Client: My target is a DUF6265 domain-containing protein from Sphingomonadales, possibly just one domain of it: MRLLPATLLLLATLAAGPATAQETRSAPPGHQPPPAQVAQLGWLAGSWVGEGIDGAPASETYSAPAGGIVAGHFVQTDGAGSVAFMEVVQIAQAGESLVYRLKHFGADLTGWEDKEQVVSFPLVAAEDGALYFDGLTLRRDGPDGLLSAVLVRGDDGTTQEYVFRYRRTAGG

The starting design is a 67-residue minibinder: MSLDFSSMSIGDMVRMAVLESKLRKKYGPDFDNLDEVDESGLTPQQLRILKKYEPYWHDFRKHFGNQ

Modelled complex:
């Protein structure tokens, strides 16, 4: 579909240009997660690298689906050759739907959350090549691209959306 | 000066980790004196985070695994 890549490039240019559209979606009150199957997430498998927070390198890696999950990790560097923080990630079958779960770790793998606590993002919508969790988006960005976005809320109630535009690495 | 991290949002933890990395890059890996920070180089959000958690900065550095 050669016209689709040209159309997507134009749309991405307009969406990513001077006016920034929000990539994340929030669940409305009373929202029921839509049906989706972990087994359909093979397109996400592999290693993805690009620029992250403040332009410093970041990466995400996802397994092929197995055992009702996709396992993965995220690494945010500081742009000076060290790790700022990382995450261990799971996309899991949750009844008829999906949930994205993660825990945060420092560079030495010291955890941020308590033993039984995870950060969870229930599915809001699924489209071909796109998963919209409540405050977290994973979508294809062309044939070798992945867009990952997360909405982060601070203690002062302000929010910030971080958008990661990745490319697949060699072999992945 | 012990901070109960269970009272801290994940968002503030991310903001702290990024700020700590920025300061370490600018002032060096052995940086540990916040009085040396040029606050005019910080965004309003970064300054709020710095001031809110200033008493706990060394505990945060250990928690994030950077010192």
């Amino acid at each position: 579909m050669r016209l689709l890549p040209a159309t997507l490039l134009l749309l991405a240019t307009l969406a990513a240009g001077p006016a920034t559209a929000q990539e994340t979606r929030s669940a409305p009150p009373g929202h029921q997660p839509p049906p989706a199957q972990v087994a359909q997430l093979g397109w996400l498998a592999g290693s993805w690298v690009g620029e992250g927070i403040d332009g410093a390198p970041a990466s995400e890696t996802y397994s092929a689906p197995a055992g009702g999950i996709v396992a993965g990790h995220f690494v945010q560097t500081d742009g000076a050759g060290s790790v700022a923080f990382m995450e261990v990630v799971q996309i899991a079958q949750a009844g008829e739907s999906l949930v994205y779960r993660l825990k945060h770790f420092g560079a030495d793998l010291t955890g941020w959350e308590d033993k039984e606590q995870v950060v969870s993002f229930p599915l809001v919508a699924a489209e071909d090549g796109a998963l919209y969790f409540d405050g977290l988006t994973l979508r294809r960005d062309g044939p070798d691209g992945l867009l990952s976005a997360v909405l982060v809320r601070g203690d002062d109630g302000t929010t910030q959306e971080y958008v990661f535009r990745y490319r697949r690495t060699a072999g992945g | 000066m012990s901070l109960d991290f269970s009272s801290m949002s994940i968002g503030d933890m991310v903001r702290m980790a990024v700020l700590e990395s920025k300061l370490r890059k600018k002032y060096g890996p052995d940086f540990d004196n916040l009085d040396e920070v040029d606050e005019s180089g910080l965004t309003p959000q970064q300054l709020r985070i710095l001031k809110k958690y200033e008493p706990y900065w060394h505990d945060f550095r250990k928690h994030f695994g950077n010192q």

How does it sit?

Consultant: Every structure and binding outcome here is a computed prediction, not a measurement. The binder's first helix makes most of the contacts: I10 meets target H104 and E113, while M13, V14 and A17 gather around target W112, joined by F64 from the third helix. The second helix faces the target's acidic loop at D155 and D156.

Client: What does D to F at position 12 do to affinity?

Consultant: It lowers predicted affinity. D12, in the first helix, rests against target G154 and D155 and hydrogen bonds to the D155 backbone, despite their like charges. With phenylalanine the binder cannot be placed reliably, perhaps because a bulky ring fits poorly against this loop.

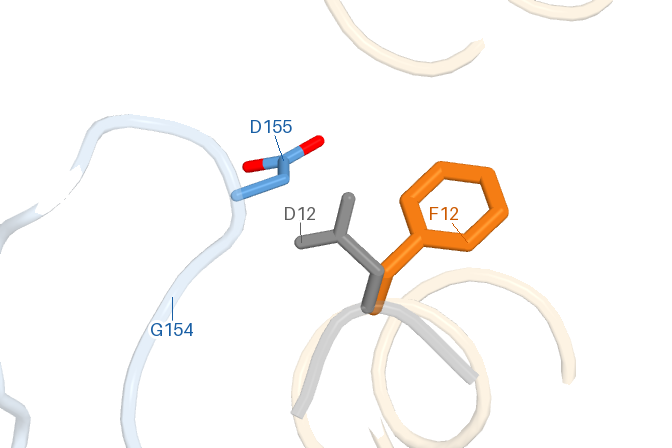
D to F at position 12 beside target G154 and D155, with the old side chain gray, the new one orange and target residues blue. These views use one predicted model apiece and draw its polar contacts as dashes; the text goes by what most predictions agree on, which may be fewer bonds.

Client: Up, down or flat for S to N at position 9 with S to Y at position 21?

Consultant: Flat, as predicted, so the starting design stays. N9, in the opening loop, keeps a hydrogen bond to the target's D155 backbone but loses serine's other bonds there. Y21, in the first helix, retains target D78 and adds A56. Contacts come and go elsewhere too, and the changes may cancel.

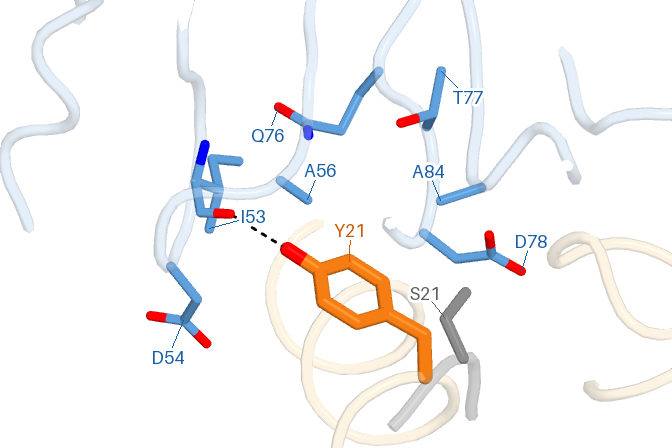
S to Y at position 21, with target A56, D78 and their neighbors.

Client: Does V to I at position 14 with Q to N at position 46 improve binding, or is it a liability?

Consultant: It improves predicted binding, and this becomes the working design. I14 keeps target F85 and W112 and extends to V152 and Y162, plausibly filling a hydrophobic hollow more fully. In the second helix, N46 hydrogen bonds to target D54, where glutamine had no lasting partner. Either replacement could be responsible.

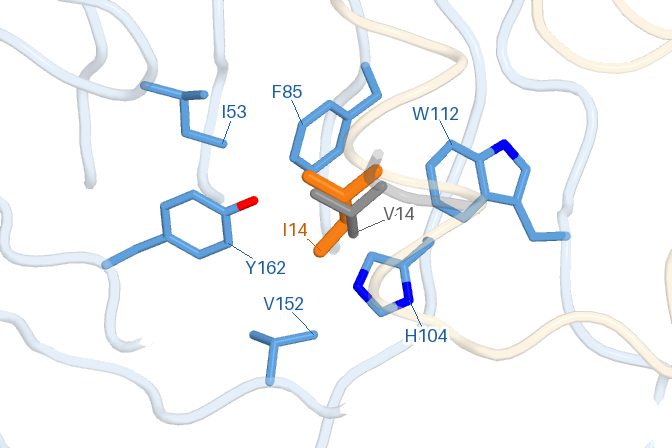
V to I at position 14 among target F85, W112, V152 and Y162.

Client: Gain, loss or no change from R to L at position 15, A to Y at position 17 and F to G at position 64?

Consultant: A predicted loss. In the working design, the first helix's R15 forms a salt bridge with target D54 and a hydrogen bond to Y162; leucine only grazes Y162. Y17 keeps target W112 but loses F85, and G64 gives up W112. The cost cannot be assigned to one replacement.

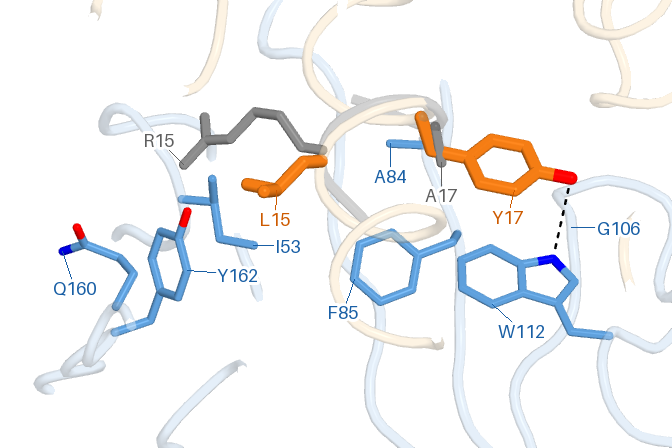
A to Y at position 17 and R to L at position 15, near target F85, W112 and Y162.

Client: What does R to L at position 15 do alone?

Consultant: It lowers expected affinity. The bonds to target D54 and Y162 disappear again, and binder I14 trades target V152 for H104. The contacts don't settle whether the missing bonds or leucine's own fit is the cause.

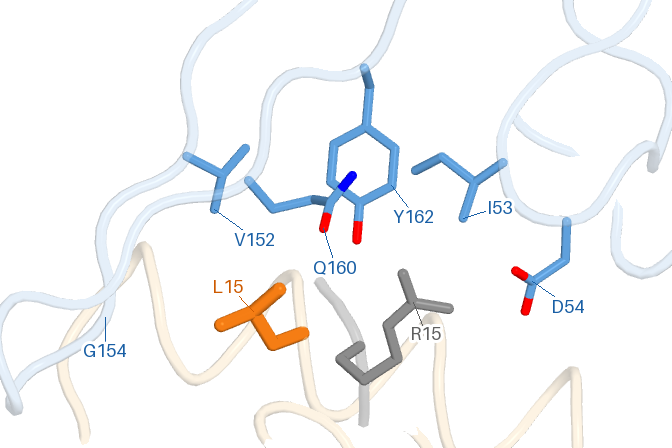
R to L at position 15, with target D54, V152 and Y162.

Client: Is binding up, down or flat with I to P at position 10 and R to M at position 15?

Consultant: Down, by the prediction. P10 loses isoleucine's contact with target H104, and M15 merely brushes Y162, without arginine's polar bonds. Proline also constrains the backbone, so either replacement might contribute.

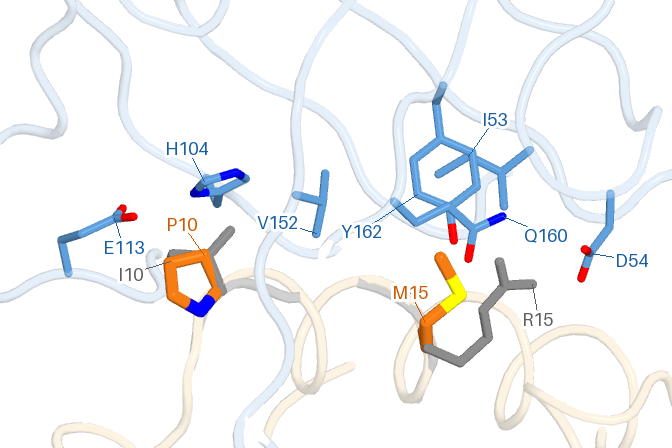
R to M at position 15 and I to P at position 10, near target D54, H104 and Y162.

Client: Is Q to E at position 45 an improvement or a liability?

Consultant: Neither; it is predicted to be neutral and isn't kept. In the working design, Q45 in the second helix only skims target Q160, and glutamate finds no stable partner. A few first-helix contacts lapse without evident cost. The position seems peripheral.

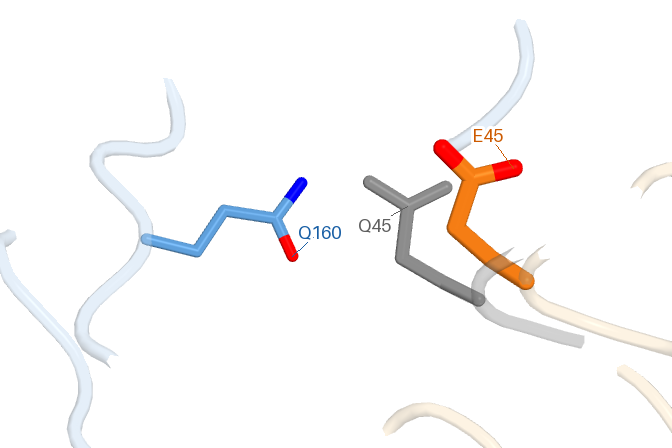
Q to E at position 45 beside target Q160.

Client: Gain, loss or no change from M to L at position 8, V to L at position 18 and R to F at position 24?

Consultant: A computed loss. Loop residue 8 still grazes target D155, residue 18 still meets I53, and residue 24 has no steady partner before or after. Binder A17 loses target F85, possibly because the larger L18 nudges the helix, but the contacts explain little.

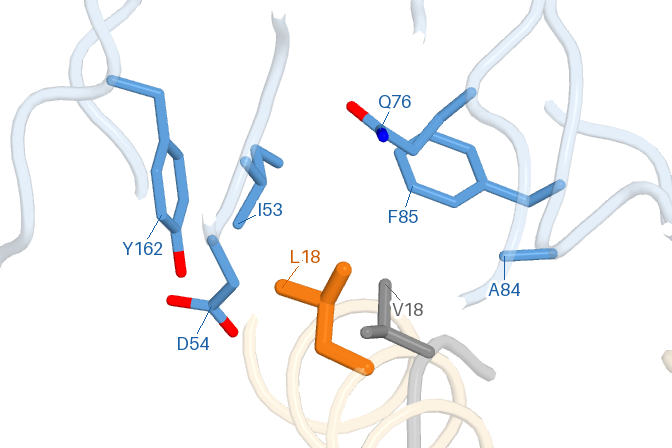
V to L at position 18, with target I53, A84 and F85.

Client: What do I to Y at position 10 and R to A at position 15 do to affinity?

Consultant: They lower it in the prediction, leaving no dependable bound arrangement. Tyrosine may crowd the spot where isoleucine meets target H104, and alanine is too short to reach arginine's partners, D54 and Y162.

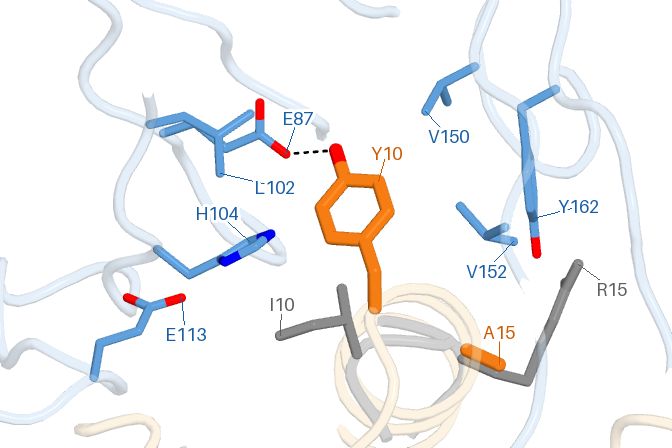
I to Y at position 10 and R to A at position 15, near target H104, E113 and Y162.

Client: Up, down or flat for M to R at position 8, A to E at position 17 and F to Y at position 64?

Consultant: Predicted binding goes down. R8 loses a faint contact with target D155, and Y64 leaves W112 to skim A84, G106 and A107. E17 still lies against target F85 and W112, probably poor company for a negative charge. Binder S9 and Y53 also lose hydrogen bonding to target D155.

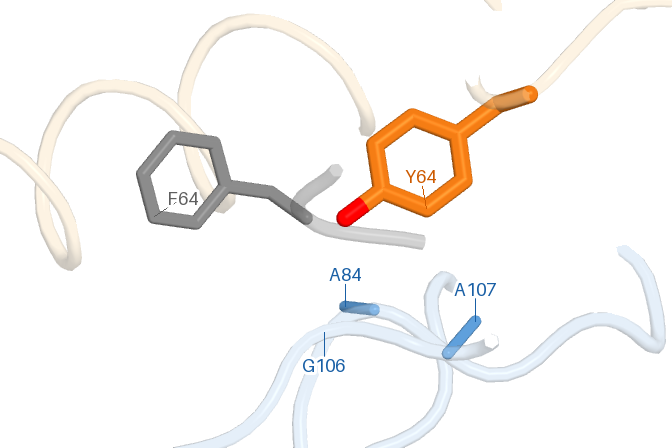
F to Y at position 64 near target A84, G106 and A107, with the old binder laid onto the new pose.

Client: Do I to V at position 10, K to A at position 25 and F to A at position 60 help binding or hurt it?

Consultant: They are predicted to help, and all three enter the working design. V10 keeps target H104 with less bulk. K25, in the first helix, leaned on target A80, while alanine just brushes D78 and A80. Position 60, in the third helix, has no lasting target contact either way. These contacts offer no clear reason for the gain.

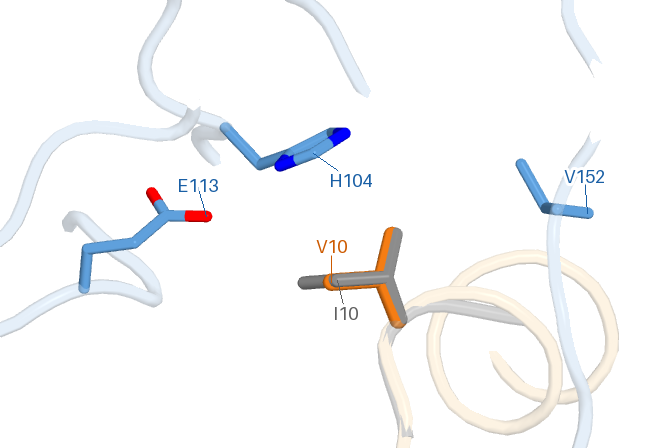
I to V at position 10, with target H104, E113 and V152.

Client: Gain, loss or no change from K to T at position 22 with R to M at position 48?

Consultant: A modelled loss. K22 in the first helix forms a salt bridge with target D54, and R48 in the second forms one with D156. Their uncharged replacements only graze D78 and D156, respectively. That suggests at least one charge pair matters on this acidic surface.

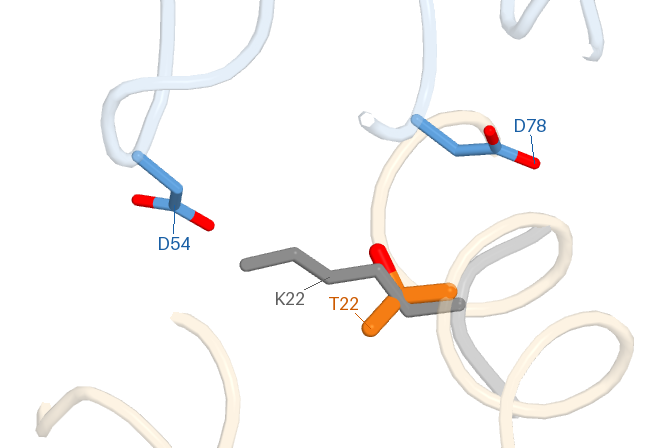
K to T at position 22 beside target D54 and D78.

Client: What happens to affinity with A to K at position 17 and S to A at position 21?

Consultant: Predicted affinity falls sharply. K17 keeps target W112 but loses F85, while A21 loses serine's hydrogen bond to D78 and its contact with A84. The binder shifts, and its S9 loses contacts along target R153 to D155. A long, charged lysine may fit badly against the aromatic patch, though the lost hydrogen bond could also matter.

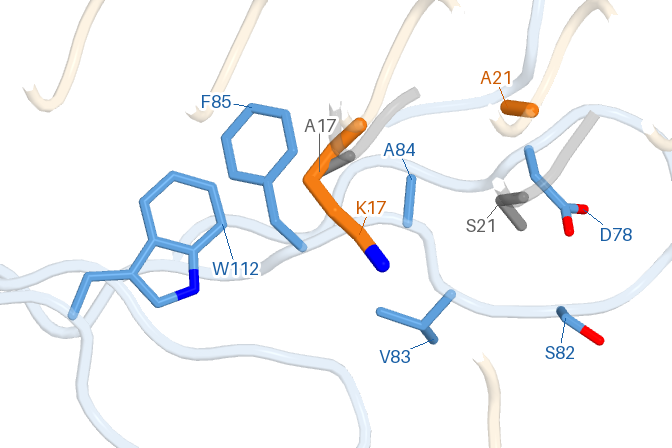
A to K at position 17 and S to A at position 21, near target D78, A84, F85 and W112.

Client: Up, down or flat for N to K at position 46 with K to Y at position 52?

Consultant: Far down in the prediction, with no trustworthy placement of the binder. In the working design, N46 hydrogen bonds to target D54 and K52 forms a salt bridge with D155. Disturbing these second-helix links may be the cause, even though lysine at 46 could in principle pair with an acid.

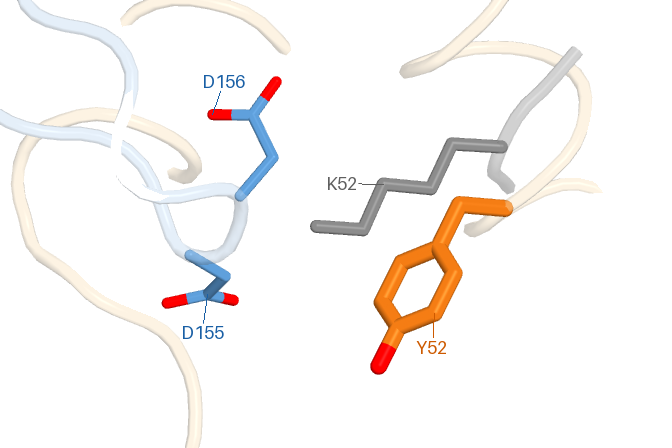
K to Y at position 52 beside target D155 and D156.

Client: Is D to P at position 12 with S to T at position 21 an improvement or a liability?

Consultant: A large predicted liability, and the bound arrangement becomes uncertain. D12 and S21 normally hydrogen bond to target D155 and D78, respectively. Proline may distort the start of the helix, and threonine's extra methyl may misalign its hydroxyl.

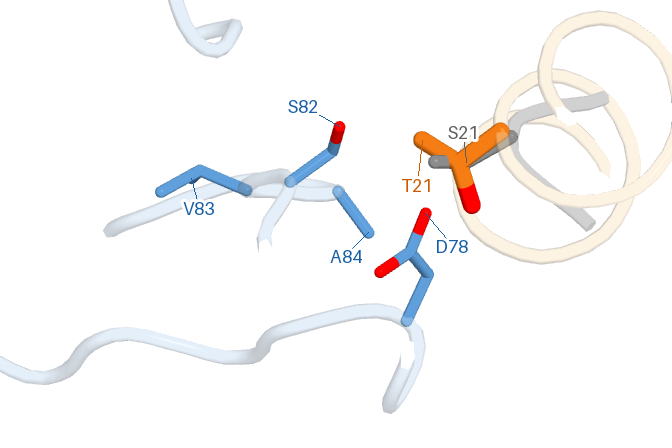
S to T at position 21, with target D78, S82, V83 and A84.

Client: Gain, loss or no change from K to R at position 52 with H to K at position 63?

Consultant: A predicted gain, and both join the working design. R52 preserves the salt bridge with target D155. K63, in the third helix, lightly touches target W112 as histidine did, and now G111 too. Binder R48 also settles against target D156. Arginine's broader charged group or lysine's added charge may suit this acidic target.

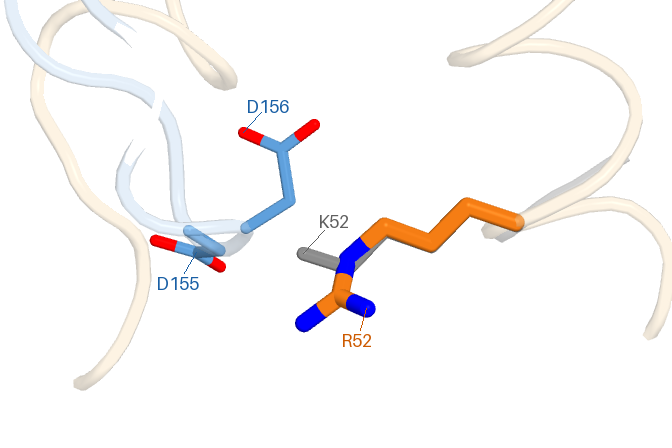
K to R at position 52 beside target D155 and D156.

Client: What does R to I at position 15 do to affinity?

Consultant: It raises predicted affinity and is kept. I15 gives up the bonds to target D54 and Y162 and only grazes Y162. Binder V18 gains target A84, while binder G11 and I14 lose target R153 and Y162, respectively. Arginine's bonds therefore appear dispensable here. Leucine fared worse with similar contacts, but in an earlier working design, so the difference could reflect isoleucine's branching or the intervening replacements.

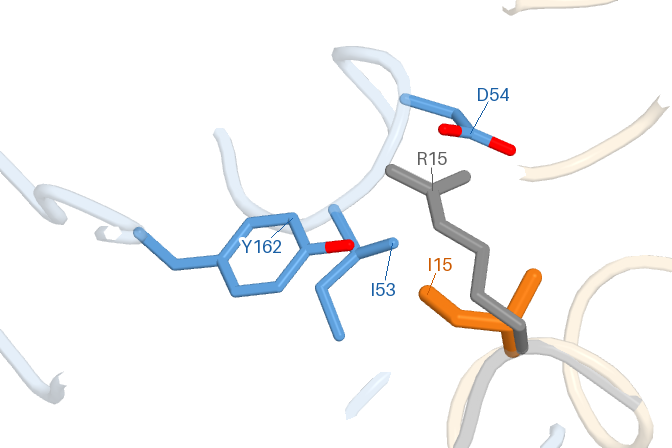
R to I at position 15, with target I53, D54 and Y162.

Client: Which variant is best overall?

Consultant: That one, with a confidently modelled interface and far better predicted binding than the start: MSLDFSSMSVGDMIIMAVLESKLRAKYGPDFDNLDEVDESGLTPQNLRILKRYEPYWHDARKKFGNQ

It carries V10, I14, I15, A25, N46, R52, A60 and K63.

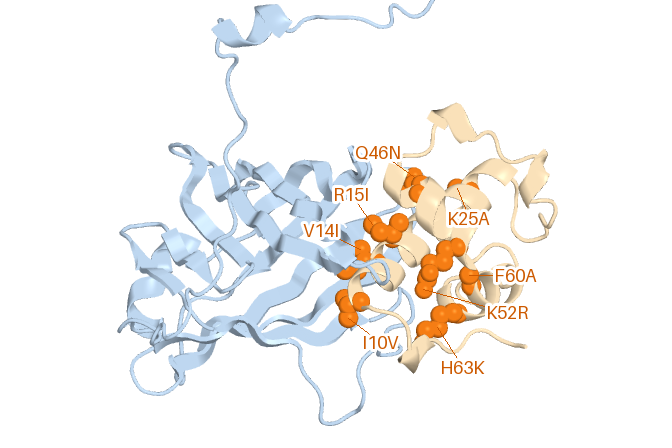
The final complex, with the target pale blue, the binder pale orange and side chains that differ from the start as orange spheres.

Client: What does this target want from a binder?

Consultant: The predictions favor a compact hydrophobic face on the first helix: V10 against target H104, M13, I14 and a small A17 around the F85 and W112 patch, and V18 against I53, A84 and F85. Binder F64 adds an aromatic contact with target W112. At binder position 15, isoleucine is favored in this design, but that doesn't extend to hydrophobic residues generally.

Around that face, they favor polar or positive partners for the target's acids: S21 for D78, K22 and N46 for D54, R48 for D156, and S9 and Y53 for D155, whose backbone also bonds to binder D12. A positive residue at 52 looks useful, although its salt bridge is not among the final design's steady contacts.

They disfavor phenylalanine at 12 and leucine at 15. Variants with proline at 10 or 12, large or charged residues at 17, a replaced F64, or uncharged residues at both 22 and 48 also fare worse, but those replacements come in combinations, so each warning is tentative.